Interviewer: The target is a DUF2508 family protein from Anaerotruncus colihominis.

Its sequence, possibly a single domain: MFKSRQKGKEHMNISTLECIHKLLKDKTEEINKKEREAQKLLYELQESDTADESLIKKQETIANAYEKYYIKLVRALNDFVDQDW

The starting minibinder: SDDLAEALEKKLEKAKEAAKQDDNEDVGGVMEEFIEVLEQAIDIVKKAKKLVPDDDSAQKKLKGYMKVLMKILEALKD

Structure prediction before any mutation:
């Protein structure tokens, strides 16, 4: 039954795999956007003459965490594409 | 297979607990957001595996995605 619908099933399987890839890519971009927003705020705090040093370090920690996870996600996705699965 | 999916769920739960126990609440909060993304991806891969016949070549690619998600979860610990 599923095999007799090979073209429809092949389209569904391609669409399903592309959906997973798109989800991971979209979520990667969400994390990247949060990193960019965190880096922008960090830059603004660093340019302020009155910014609290502990607040600057806190914001730096947040921005670094987003960047760290963004890089890990991108690397893992690239490793998957490079492997013959 | 079921073993890989079970291992993923176990690592996901351990990652959630680690994020809540992180000494730095800001880092823990960022980790929780990241884990939520991975949980959504895991759910989609699991649903896709149910729709694809066991002997279909797409099952190999879906298993590959589960391994990528496992690798990402393991990387959260460094």
């Amino acid at each position: 039954m599923f095999k007799s619908r090979q073209k429809g099933k092949e389209h569904m399987n391609i669409s399903t795999l592309e959906c997973i890839h798109k989800l991971l890519k979209d979520k990667t971009e969400e994390i990247n956007k949060k990193e960019r927003e965190a880096q922008k705020l960090l830059y603004e705090l660093q340019e302020s003459d009155t910014a609290d040093e502990s607040l600057i370090k806190k914001q730096e920690t947040i921005a670094n965490a987003y960047e760290k996870y963004y890089i890990k996600l991108v690397r893992a996705l690239n490793d998957f594409v490079d492997q013959d699965w | 297979s079921d073993d890989l999916a079970e291992a993923l769920e176990k690592k996901l739960e351990k990652a959630k607990e680690a994020a809540k126990q992180d000494d730095n609440e800001d880092v823990g909060g960022v980790m929780e957001e990241f884990i939520e993304v991975l949980e959504q991806a895991i759910d989609i891969v699991k649903k896709a595996k149910k729709l694809v016949p066991d002997d279909d070549s797409a099952q190999k690619k879906l298993k590959g995605y589960m391994k990528v998600l496992m690798k990402i979860l393991e990387a959260l610990k460094d």

All structures and binding effects discussed here are computed predictions, not measurements.

The first candidate changes N to S at position 24 and D to P at position 56. What happens?

Designer: Both are binder loop residues, with N24 grazing target T61 and D56 grazing target K9. The candidate is predicted to bind worse, so the parent sequence stays. No reliable bound arrangement emerges, leaving no contacts to explain the loss.

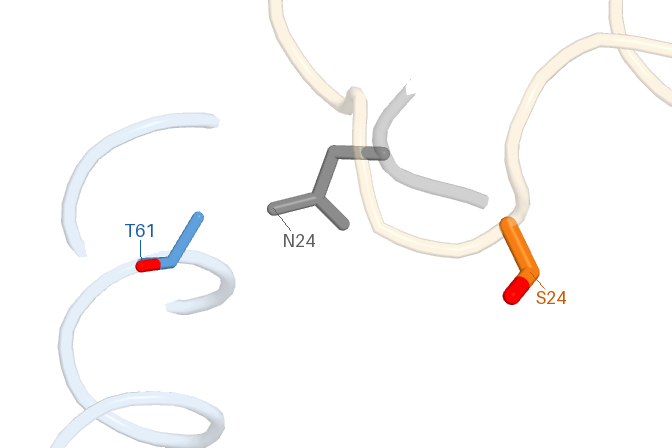
N to S at position 24 near target T61, overlaid on the earlier pose, with the old side chain gray, the new one orange and target residues blue. In every panel, a dashed line is a polar contact in that particular model; a bond that most other predictions lack is treated as absent in the text.

Interviewer: What about F to I at position 34?

Designer: F34, in the binder's second helix, rests against target I31, Y69 and L73. The substitution is predicted to be advantageous and enters the parent sequence. Isoleucine meets the same partners, so this hydrophobic patch may simply accommodate a compact, branched side chain more comfortably than a ring.

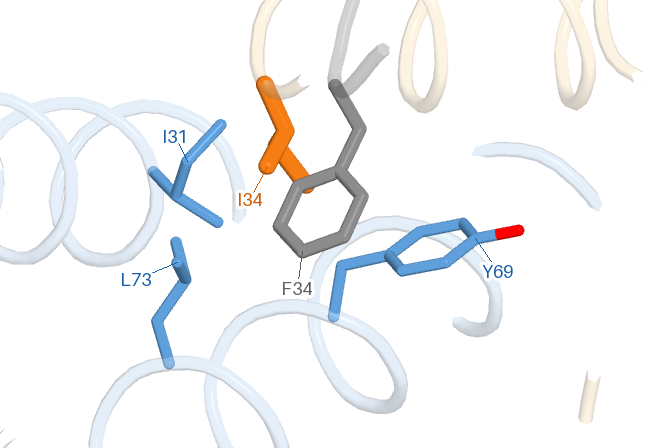
F to I at position 34, with target I31, Y69 and L73.

Interviewer: And V to N at position 68?

Designer: V68, in the binder's third helix, lies against target F80. Predicted binding is about the same, and the parent sequence keeps valine. Asparagine also reaches that ring, suggesting that a polar side chain of similar size can serve here.

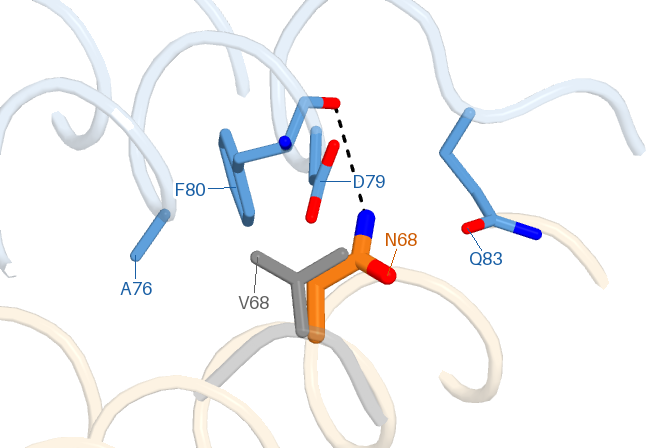
V to N at position 68, with target A76, D79, F80 and Q83.

Interviewer: How does L to F at position 38 fare with L to T at position 62?

Designer: Binder L38, in helix two, brushes target L24, while L62, in helix three, brushes target T16. The pair is predicted to be tolerated, but is not retained. Neither replacement holds a steady contact. Elsewhere, binder E33, Q40 and I44 gain contacts while V45 leaves target I20, so gains and losses may cancel.

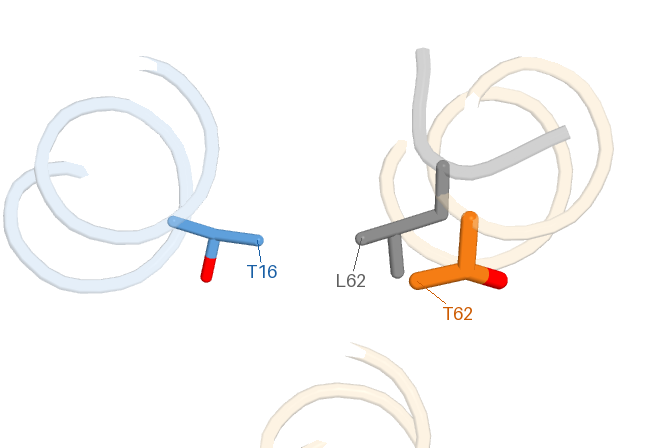
L to T at position 62, with target T16.

Interviewer: What does D to E at position 26 do?

Designer: In the parent sequence, D26 of helix two touches target I62. Predicted binding hardly changes, so aspartate stays. Glutamate keeps both the charge and that contact, which probably makes the extra length unimportant.

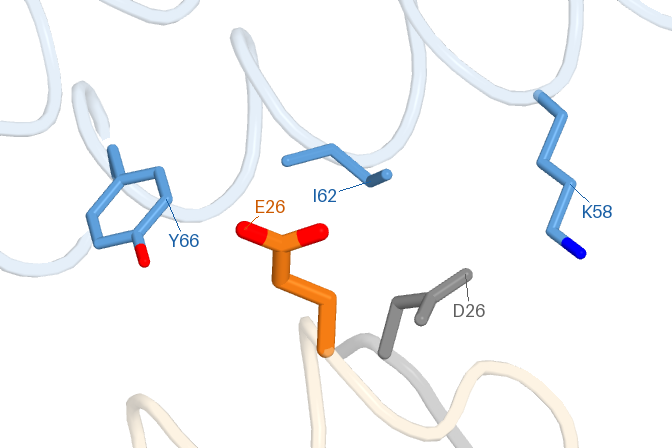
D to E at position 26, with target K58, I62 and Y66.

Interviewer: And G to S at position 64?

Designer: This glycine in the binder's third helix only skims target W85. Serine is predicted to be tolerated, without an advantage, and is not carried forward. It sits more fully against the tryptophan, but so small a side chain may bury too little surface to matter.

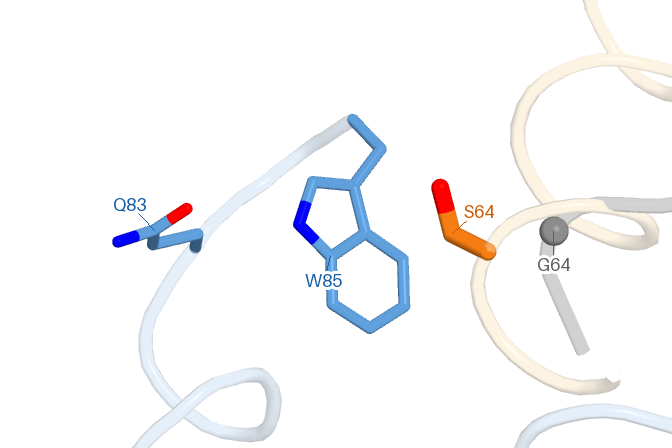
G to S at position 64, with target Q83 and W85.

Interviewer: Take N to Y at position 24 together with A to V at position 41.

Designer: The binder's loop residue N24 grazes target T61, and A41 in helix two sits against target I20. This candidate is predicted to bind far worse and is dropped. Its placement on the target is uncertain. Valine might crowd a space suited to alanine, but the bulky tyrosine could also be responsible.

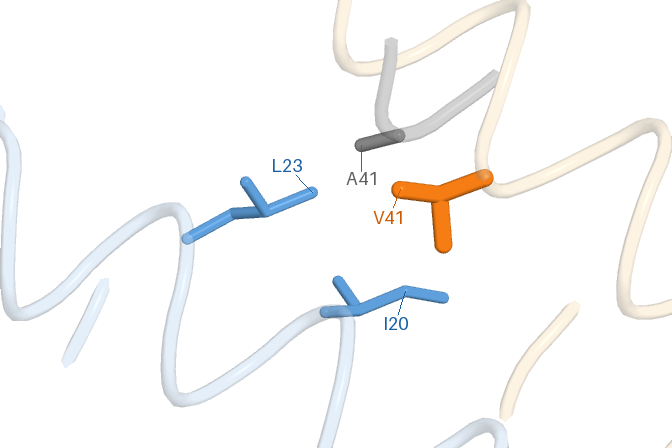
A to V at position 41, overlaid on the earlier pose, with target I20 and L23.

Interviewer: What follows from A to E at position 58?

Designer: Binder A58, in helix three, scarcely reaches target N13. With glutamate the candidate is predicted to bind better, and it becomes the parent sequence. The longer side chain lies against that asparagine and hydrogen bonds to it. The gain plausibly comes from offering the target's amide an acceptor that alanine's methyl group cannot provide.

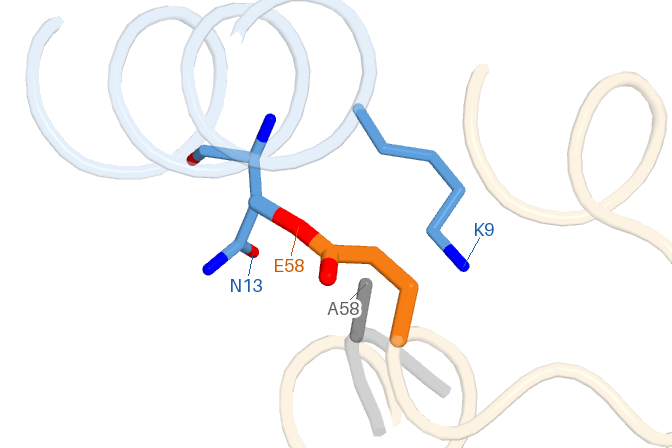
A to E at position 58, with target K9 and N13.

Interviewer: How about V to I at position 30 with E to S at position 33?

Designer: Both lie in the binder's second helix. V30 contacts target Y66 and Y69. E33 forms a salt bridge with target K34 and a hydrogen bond with target Y66, but sits near the like charge of target E30. The pair is predicted to be highly advantageous, and both join the parent sequence.

Binder I30 retains the tyrosine contacts, S33 hydrogen bonds to target K27, and binder I34 now touches that lysine too. Fuller hydrophobic packing and relief of charge repulsion may outweigh the lost salt bridge, though neither substitution can be credited alone.

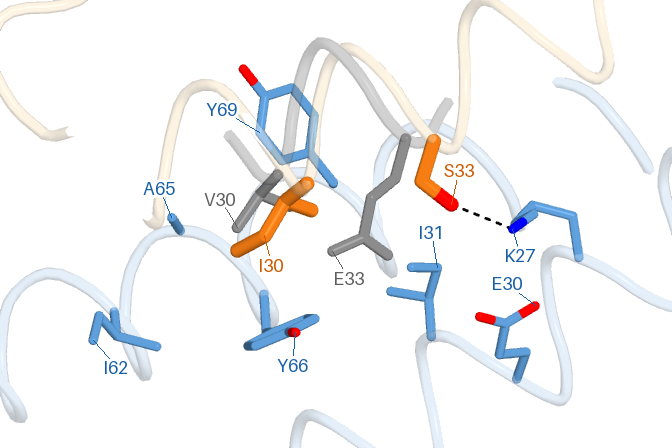
V to I at position 30 and E to S at position 33, with target K27, E30, Y66 and Y69.

Interviewer: What happens with I to Y at position 30 and D to E at position 56?

Designer: Binder I30 lies against target Y66 and Y69, and the loop residue D56 now forms a salt bridge with target K9. The combination is predicted to be severely damaging, so the parent sequence stands. There is no dependable bound structure to interpret. Tyrosine may be too large beside the target's rings, but the loop change cannot be excluded.

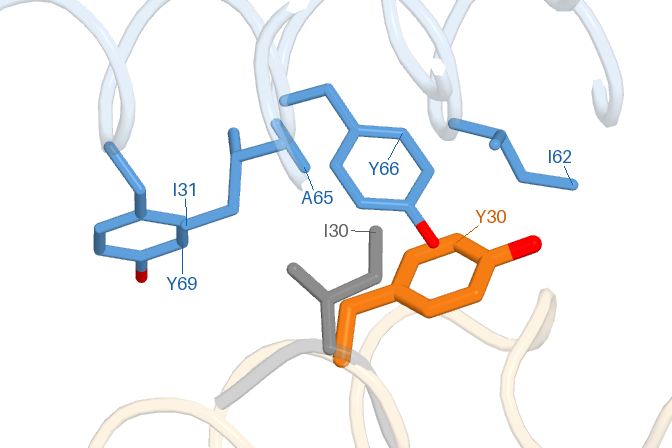
I to Y at position 30, with target I31, I62, A65, Y66 and Y69.

Interviewer: And S to K at position 33 with V to Y at position 37?

Designer: Along the binder's second helix, S33 hydrogen bonds to target K27, and V37 touches target L23 and K27. This candidate is predicted to bind worse and is set aside. Binder K33 finds no stable partner, while Y37 touches target K27 and I31 but not L23. Losing the hydrogen bond, adding positive charge near a target lysine and inserting a large ring could each contribute.

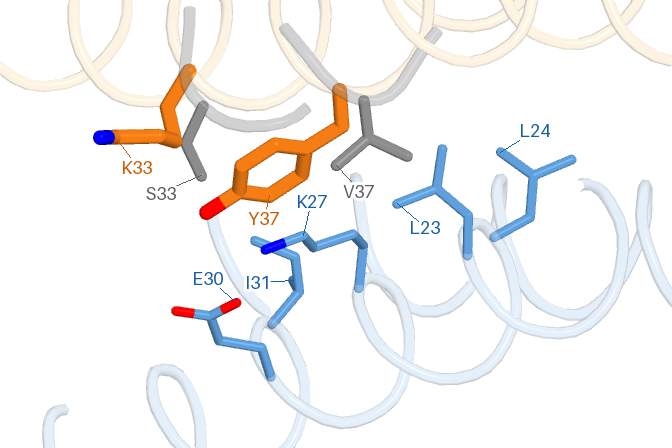
V to Y at position 37 and S to K at position 33, with target L23, K27, E30 and I31.

Interviewer: What of I to E at position 30 with Y to H at position 65?

Designer: Binder I30 meets target Y66 and Y69, while Y65, in helix three, spreads across target T16, L17, I20, F80 and W85. The candidate is predicted to bind much worse, and neither substitution is kept.

The new glutamate forms a salt bridge with target K34, but leaves Y69 and approaches the target's own E30. Histidine retains only target L17 and F80, and salt bridges to target K58 and D79 disappear. Reduced hydrophobic coverage and charge repulsion are plausible causes.

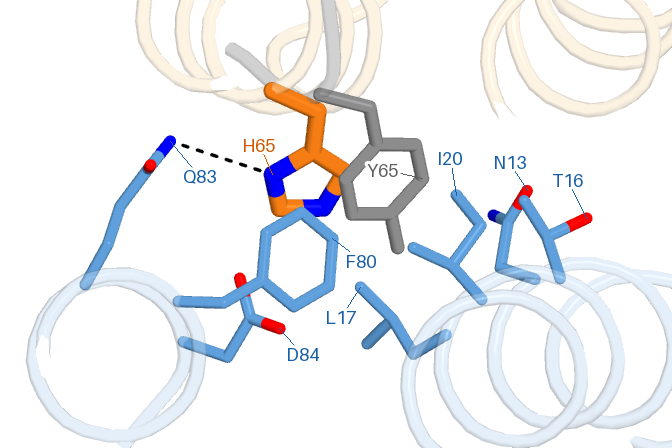
Y to H at position 65, with target T16, L17, I20 and F80.

Interviewer: Consider L to K at position 38 with A to V at position 75.

Designer: Binder L38 lightly touches target L24, and A75, in helix three, makes a backbone hydrogen bond to target K72. Together the substitutions are predicted to be very damaging, and they are discarded. The binder has no convincing placement, so contacts offer no explanation. One possibility is that lysine disrupts the binder's own hydrophobic core.

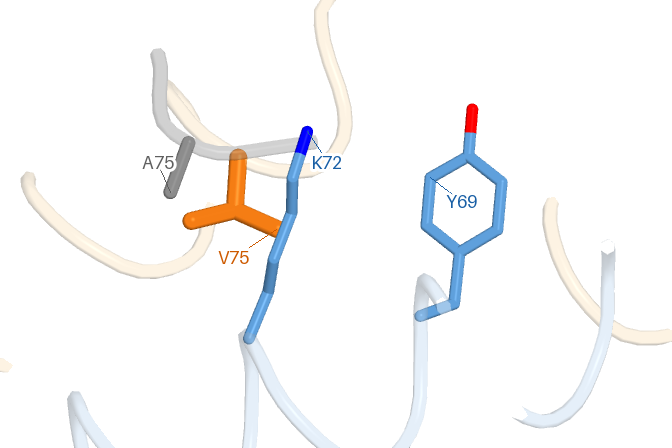
A to V at position 75, with target Y69 and K72.

Interviewer: How do V to L at position 27 and E to Q at position 58 fare?

Designer: Binder V27, in helix two, touches target A65, and E58 rests against target N13. The candidate is predicted to bind worse, leaving the parent sequence unchanged. Leucine contacts target T61 instead, while glutamine stays beside N13. Binder M31 loses target Y69, and binder I34 loses target I31. Helix two may be displaced, although removing the charge at position 58 could also matter.

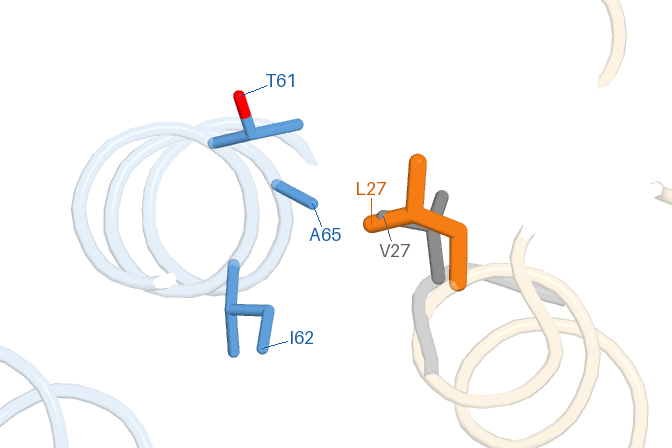
V to L at position 27, with target T61, I62 and A65.

Interviewer: What about Y to I at position 65 with A to I at position 75?

Designer: Binder Y65 covers target T16, L17, I20, F80 and W85, whereas A75 offers a backbone hydrogen bond to target K72. This pair is predicted to bind better, and both enter the parent sequence.

Binder I65 keeps only target L17 and W85, but I75 lies against target K72, R75 and A76. Other contacts rearrange, including loss of the hydrogen bond from binder S33. Added hydrophobic contact near the helix end may outweigh the smaller footprint at position 65, but the effects are not separated.

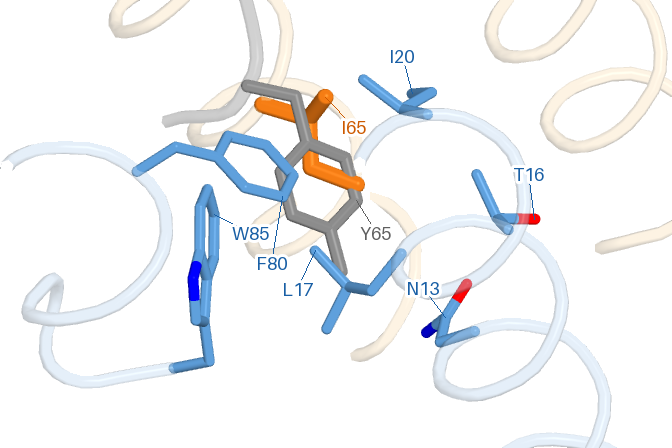
Y to I at position 65, with target T16, L17, I20, F80 and W85.

Interviewer: And I to K at position 65?

Designer: Binder I65 sits against target L17 and W85. Lysine is predicted to be damaging, so isoleucine stays. The lysine touches target L17, F80 and Q83 and hydrogen bonds to the backbone of F80, but binder positions 65 and 68 both lose target W85. That bond probably cannot repay the cost of placing a charge in hydrophobic surroundings.

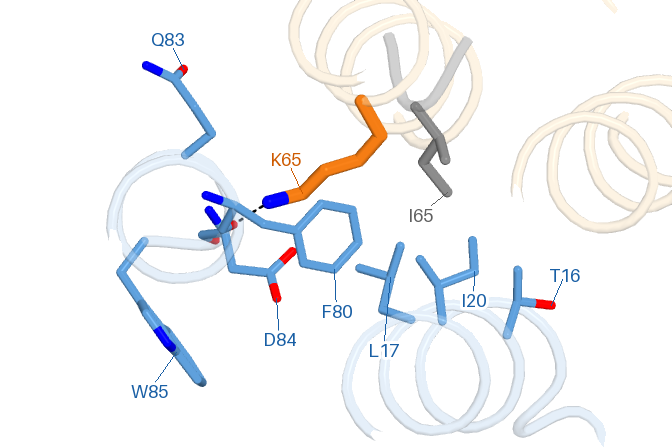
I to K at position 65, with target L17, F80, Q83 and W85.

Interviewer: What does V to L at position 37 do?

Designer: Binder V37 contacts target L23 and K27. Leucine is predicted to be tolerated, with no clear gain, and is not adopted. It also reaches target L24, and binder S33 regains its hydrogen bond, while binder I44 loses target I20. These changes may offset one another.

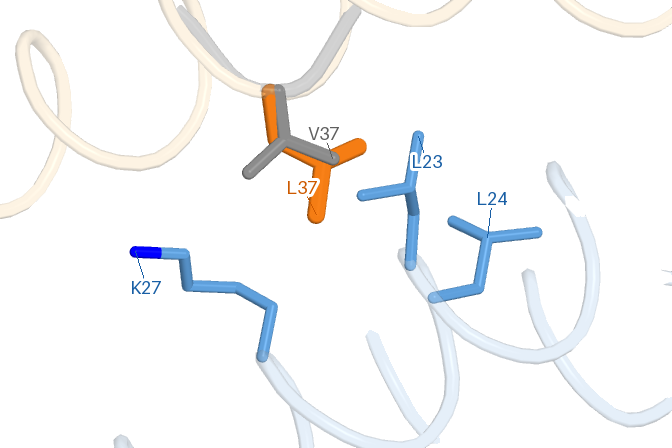
V to L at position 37, with target L23, L24 and K27.

Interviewer: Which design comes out best overall?

Designer: The current parent sequence, predicted to bind far better than the start, with a confidently modelled interface. It carries V to I at position 30, E to S at position 33, F to I at position 34, A to E at position 58, Y to I at position 65 and A to I at position 75.

Its sequence: SDDLAEALEKKLEKAKEAAKQDDNEDVGGIMESIIEVLEQAIDIVKKAKKLVPDDDSEQKKLKGIMKVLMKILEILKD

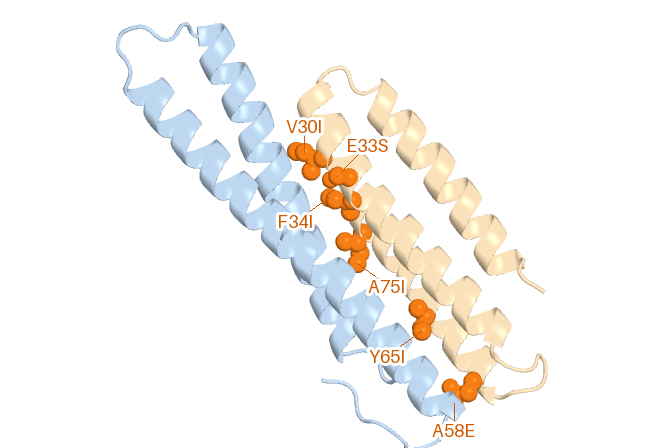
The final complex, with the target pale blue, the binder pale orange and side chains that differ from the start as orange spheres.

Interviewer: What does this target want from a binder?

Designer: The predictions favor aliphatic side chains along two binder helices. On helix two, isoleucines at 30 and 34 cover target Y66, Y69 and L73, valine or leucine at 37 meets target L23 and K27, and a small alanine at 41 faces target I20. On helix three, isoleucine at 65 meets target L17 and W85, and isoleucine at 75 meets target K72, R75 and A76. Among polar residues, the favored design has glutamate at 58 for target N13, aspartate at 56 for target K9, and a small, neutral serine at 33.

The predictions disfavor lysine at binder position 65. Paired substitutions also suggest, less certainly, avoiding a ring or charge at 30, lysine at 33 or 38, tyrosine at 37, and extra bulk at 27 or 41.